The target is an (S)-ureidoglycine aminohydrolase cupin domain-containing protein: MRYHSSQPADDSVVPIQQAAQREPSGTPPAHLLLTPAPVCRNFTDYRSVDGAFTCGTWDSTPYHRSAMFYHHYELMYLLDGSVTFIDEIGRTETFVRGDIFLVEQSAQCSWESREDVAKVYAIYRPA

The starting design is a 65-residue minibinder: NTESKVRQIAEDVLRKMKEAGVTAIGDQALDEHLYTAAKERFPDEDKARIFELVELAWKVVDELQ

Predicted structure:
Amino acid sequence: MRYHSSQPADDSVVPIQQAAQREPSGTPPAHLLLTPAPVCRNFTDYRSVDGAFTCGTWDSTPYHRSAMFYHHYELMYLLDGSVTFIDEIGRTETFVRGDIFLVEQSAQCSWESREDVAKVYAIYRPA
Amino acid sequence: NTESKVRQIAEDVLRKMKEAGVTAIGDQALDEHLYTAAKERFPDEDKARIFELVELAWKVVDELQ
């Protein structure tokens, strides 16, 4: 399902509604999960017409999923909680509330959060 | 053929998400499910090929939304 803004086509400044009521966004496939399934929620503030760019907010209860590659670029700003990424060769990065970071397209890494986590995200999926 | 298998992957992922009560599908969740389905349907393909298959599946997802 695609979110469509009700703003006029020439409105070029879109706020990120950090307090928006988020709705179920889908959870990682069971095959990837190393822990019980989380509850993940999303609110999309903007989606480009071609679907290549989206941004909004997301939150989740704790989970750990195994490594997979990202088919998109994703800038993340953590609003709450923490997350640890481990890549294919064991390089480990842990981010906390207030951190801003980029996951590059084709990065292959796991996701582990041990507490509720929330983020602002921007996703670019090149054609 | 590959095109029909990829279309089936995209359709199945979207159908399963809808059946599971997903109302605000996120691109992150779609990426996870498309990746997993591609790996399941093409288990012997290398990383570069799986990347291409997921890209093709995303084009179908974009058409269906």

The site combines a proline-rich target loop, P24 to P29, with strands bearing M68 and F69 and a loop carrying H71 and H72. Target R47, R65, K119 and R125 supply positive charge. The binder meets this surface with helix 2, the loop before it, and helix 3.

All structures and binding effects here are computed, and none has been tested by experiment. Mutations always refer to the binder, and each variant is compared with the baseline, the best design so far.

## Variant 1: Q28I and D31L

In helix 2, Q28 touches target W58 and hydrogen-bonds to target K119, while D31 hydrogen-bonds to target H72 and the H71 backbone. Under Q28I and D31L, predicted affinity moves sharply downward, and no reliable bound arrangement emerges. Hydrocarbon side chains cannot replace those hydrogen bonds, which probably matters, although the effects of the mutations are not separated.

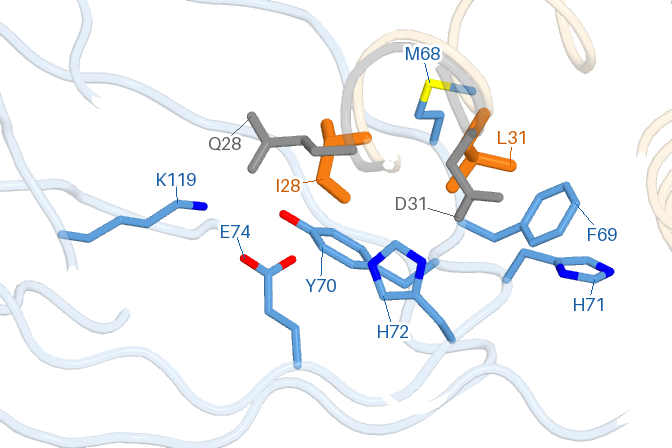
Q28I and D31L near target H71, H72 and K119, with old side chains gray, new ones orange and target residues blue. In every panel, a dashed line is a polar contact in that particular model; the discussion ignores those that don't recur across predictions.

## Variant 2: D27W

D27, early in helix 2, forms a salt bridge with target R47 and touches target I123. With D27W, modeled binding goes down. Tryptophan reaches target T54, I123 and R125, but the salt bridge disappears, as does the hydrogen bond from binder D31 to target H72. The ring may be too bulky to fit without disturbing its neighbors.

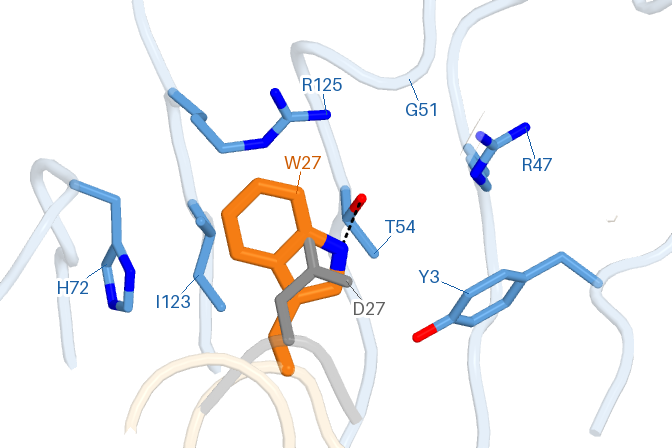
D27W among target R47, T54, I123 and R125.

## Variant 3: H33L

H33, in helix 2, hydrogen-bonds to the backbone of target T27 and rests against target P29. H33L is predicted to be a heavy loss for binding. The model finds no convincing placement, plausibly because leucine offers the target loop neither a hydrogen bond nor a flat ring.

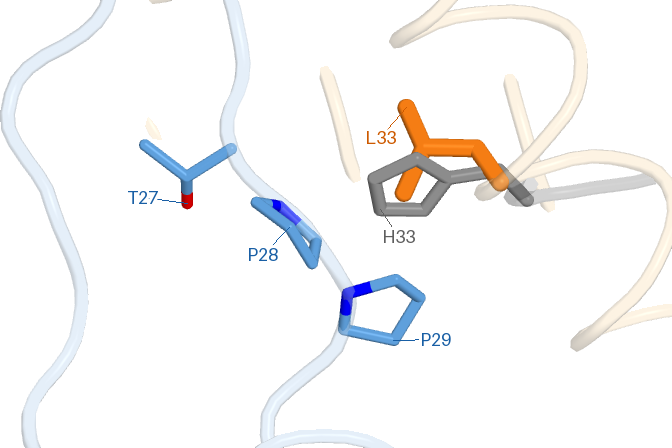
H33L beside target T27, P28 and P29.

## Variant 4: Y35K and F51V

Y35 in helix 2 lies against target M68 and F69, and F51 in helix 3 covers target H71, Q105 and S106. Y35K and F51V leave a much weaker predicted binder, with no dependable docking. Removing both aromatic rings likely strips away broad packing surfaces, though either mutation could dominate.

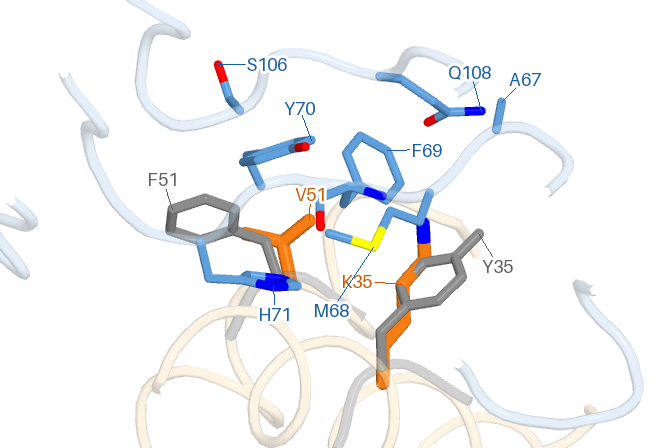
Y35K and F51V with target M68, F69, H71 and S106.

## Variant 5: H33R

Arginine replaces the histidine that holds target T27 and P29. Under H33R, computed affinity moves downward. Arginine preserves those contacts, yet hydrogen bonds vanish between binder T23 and target P24, and between binder D31 and target H72. The longer side chain may keep its hold only by shifting the binder.

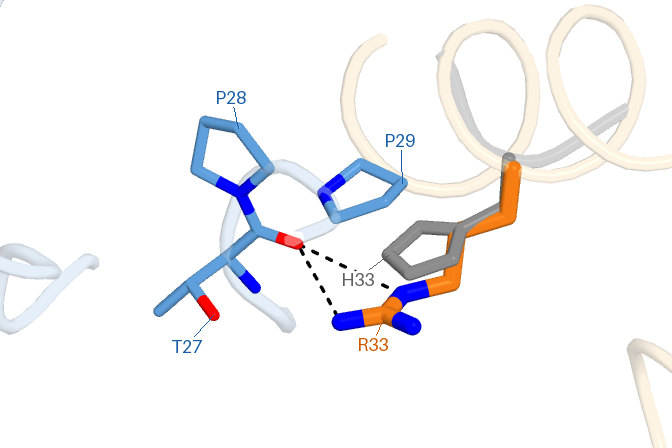
H33R next to target T27 and P29.

## Variant 6: H33Q

Glutamine, another hydrogen-bond donor, takes the place of H33 against target T27 and P29. With H33Q, predicted binding goes down steeply. No credible complex results, suggesting that a donor alone cannot stand in for histidine's shape.

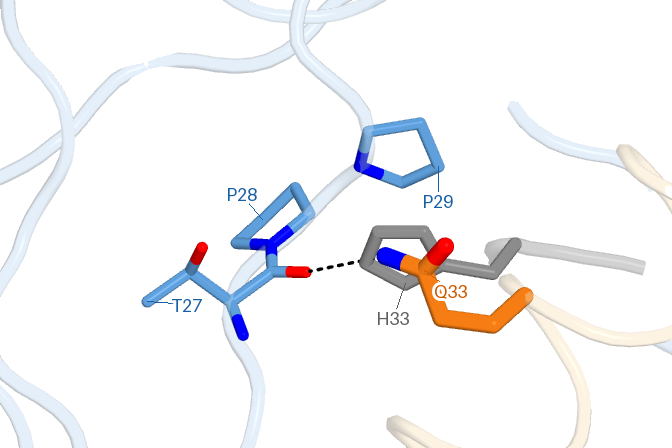
H33Q facing target residues T27 to P29.

## Variant 7: E32R, V54R and D62A

E32 in helix 2 pairs with target R65 and touches target P28, P29 and M68. In helix 3, V54 contacts target H71 and D62 pairs with target R125. Together, E32R, V54R and D62A are a major predicted loss. The binder's position becomes uncertain. A likely cause is the removal of salt bridges while arginines are added against an already positive surface.

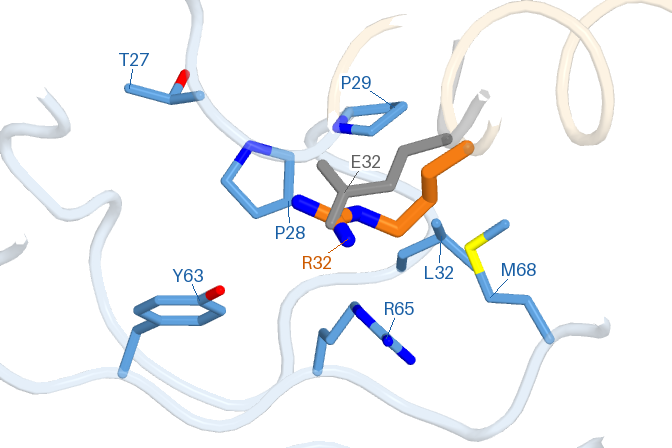
E32R near target P29, R65 and M68, with the variant laid onto the earlier design's pose.

## Variant 8: V22R

V22, in the loop before helix 2, sits against target S25 and G26. V22R leaves a weaker binder in the model. Arginine keeps that packing and adds a hydrogen bond to target T27, but the binder loop loses backbone hydrogen bonds to target P24 and N42 while gaining one to target S25. The new contacts seem to come at the cost of the loop's alignment.

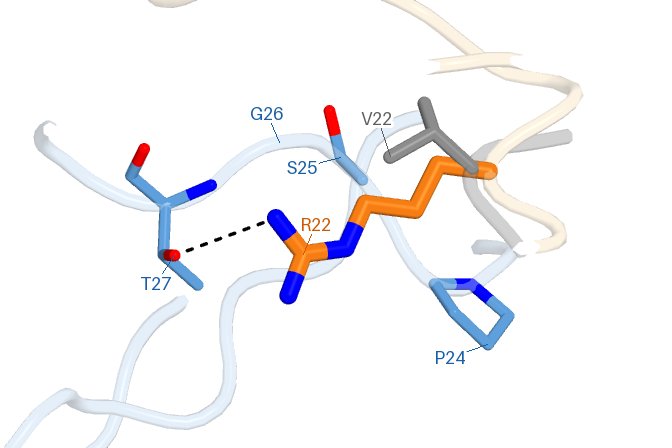
V22R alongside target S25, G26 and T27.

## Variant 9: Y35W, I50A and W58K

Y35 touches target M68 and F69. In helix 3, I50 has no consistent target contact, and binder W58 leans on target R125. Under Y35W, I50A and W58K, expected affinity falls far, and the model cannot place the binder reliably. Crowding at position 35, lost helix support at 50 and charge repulsion at 58 are all possible causes.

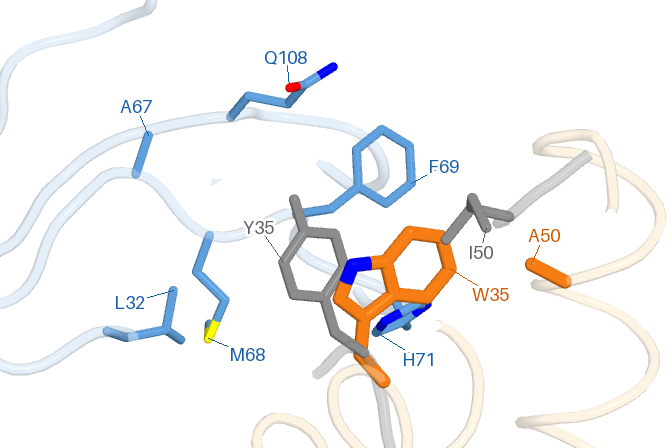
Y35W and I50A near target L32, M68 and F69.

## Variant 10: H33Y

Tyrosine puts a larger ring where H33 meets target T27 and P29. With H33Y, computed binding drops greatly, leaving no trustworthy bound structure. Taken with leucine, arginine and glutamine, this suggests that the position needs a compact ring with a precisely placed donor.

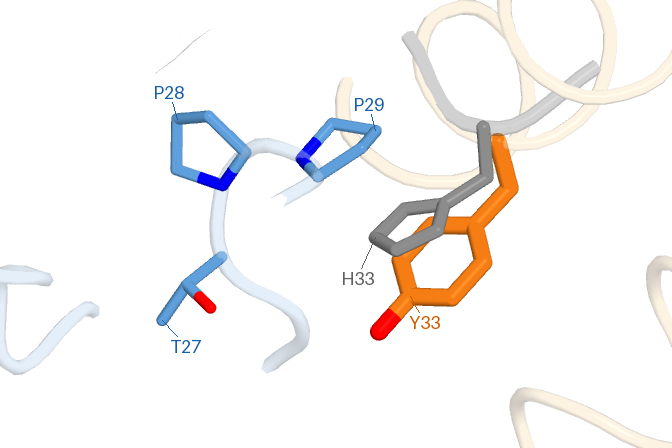
H33Y by target T27, P28 and P29.

## Variant 11: Q28I

Q28, which contacts target W58 and K119, now changes alone. Q28I is a predicted loss for binding. Isoleucine still touches target W58, but the hydrogen bond to target K119 goes, along with the binder loop's backbone bonds to target P24. The amide therefore appears useful, and the steeper fall in variant 1 suggests that D31L does additional harm there.

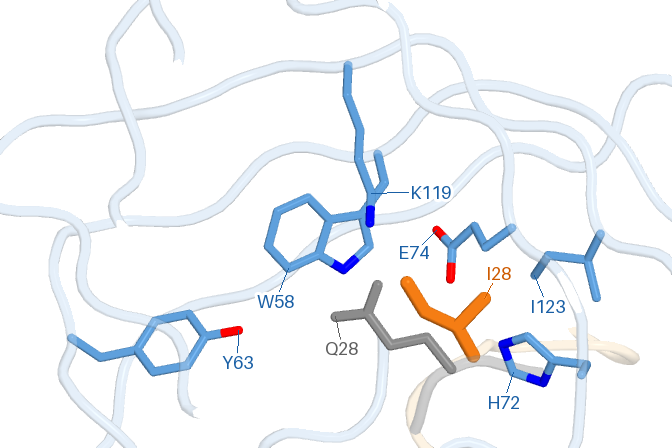
Q28I among target W58, Y63 and K119.

## Variant 12: G26S

Binder G26, just before helix 2, shares a backbone hydrogen bond with target S25. G26S makes a stronger predicted binder. Serine retains that bond and adds packing against target N42, while binder T23 gains a hydrogen bond to target E23. A small side chain probably fills unused space. The bond from binder D31 to target H72 is lost here too, so its loss alone cannot explain the earlier setbacks. G26S enters the baseline.

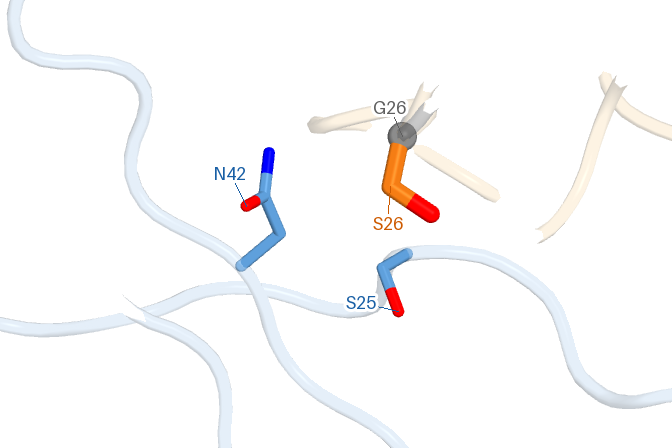
G26S with target S25 and N42.

## Variant 13: K18A, T36S and F51Y

K18 in helix 1 has no lasting target contact, T36 in helix 2 touches target P29 and H31, and F51 now covers target F69, H71, Q105 and S106. Under K18A, T36S and F51Y, predicted affinity hardly moves. Serine hydrogen-bonds to target H31, and tyrosine keeps the ring's contacts except target Q105. Small gains and losses may cancel, and these mutations are not kept.

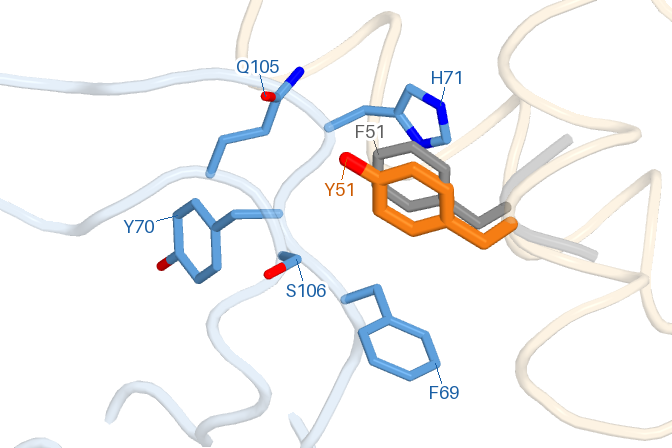
F51Y near target F69, H71, Q105 and S106.

## Variant 14: S4A, D27I and E55L

S4 in helix 1 makes no regular target contact, D27 meets target R47 and I123, and E55 in helix 3 only grazes target H71. S4A, D27I and E55L are a predicted win. Isoleucine trades the salt bridge for packing against target T54, H72 and I123, leucine settles on target H71, and binder Q28 gains a hydrogen bond to target Y63. Nonpolar packing without tryptophan's bulk is a plausible explanation, though no single mutation can be credited. All three join the baseline.

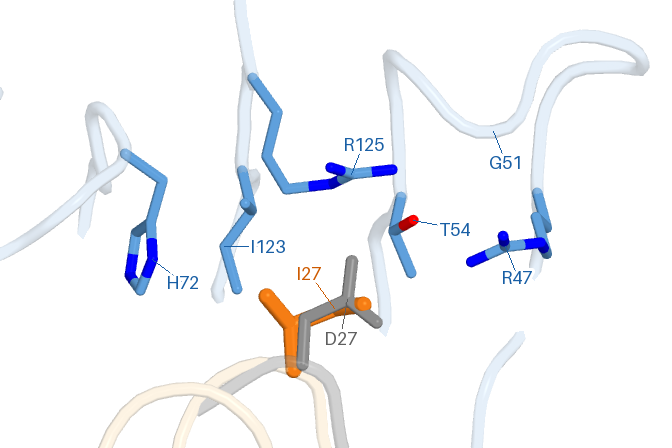
D27I among target R47, T54, H72 and I123.

## Variant 15: I25P and K47P

I25, in the binder loop, brushes target P24, S25 and N42, while K47 in helix 3 touches target F69. I25P and K47P leave a stronger binder by prediction. Binder P25 only skims target S25, binder P47 still meets target F69, and binder A24 loses its backbone hydrogen bonds to the target. These contacts do not explain the gain, though proline may stiffen the backbone in a useful shape. Both mutations are carried forward.

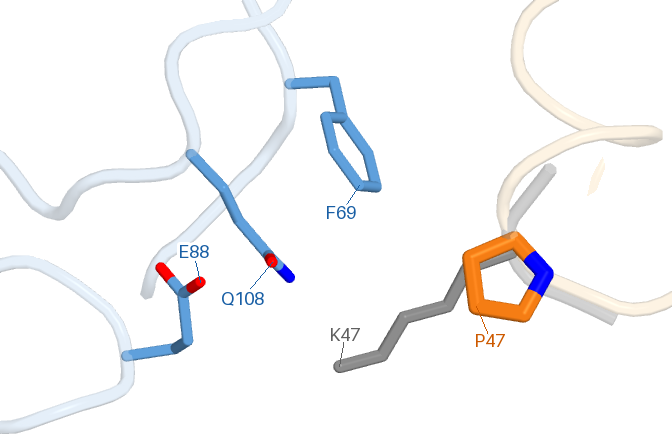
K47P beside target F69, E88 and Q108.

## Variant 16: H33R, Y35M and F51A

H33 holds target T27 and P29, Y35 now touches target L32, M68 and H71, and F51 covers the patch around target F69 and H71. With H33R, Y35M and F51A, modeled binding goes down drastically, and no clear docking remains. Losing aromatic packing probably compounds the cost of H33R seen alone. The baseline is unchanged.

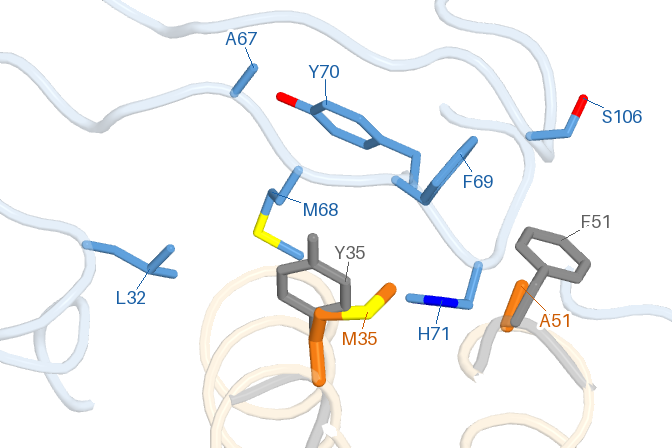
Y35M and F51A near target M68, F69 and H71, with the variant laid onto the earlier design's pose.

## The resulting design

The best design carries S4A, I25P, G26S, D27I, K47P and E55L. Its interface is modeled with confidence, and it is predicted to bind far better than the start.

Its sequence is: NTEAKVRQIAEDVLRKMKEAGVTAPSIQALDEHLYTAAKERFPDEDPARIFELVLLAWKVVDELQ

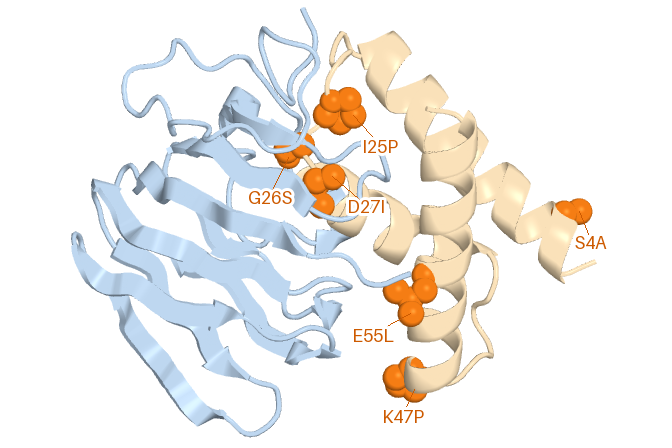
The whole final complex, with the target pale blue, the binder pale orange and side chains that differ from the start as orange spheres.

## What this target wants

The predictions favor a helix 2 that keeps its specific polar contacts: histidine at 33 for target T27 and P29, and glutamine at 28 for target K119 and Y63. Combined mutations also point, less directly, to aspartate at 31 for target H71, acids at 32 and 62 for target R65 and R125, and aromatic rings at 35 and 51 around target M68 to H71.

Around this core, the models prefer serine at 26 against target N42. They also favor medium-sized nonpolar side chains at 27 and 55 and prolines at 25 and 47, each supported only in combination. They argue against replacing binder H33, putting a very large ring at 27, stripping the aromatic packing, or adding arginine and lysine to the face that meets this positively charged site.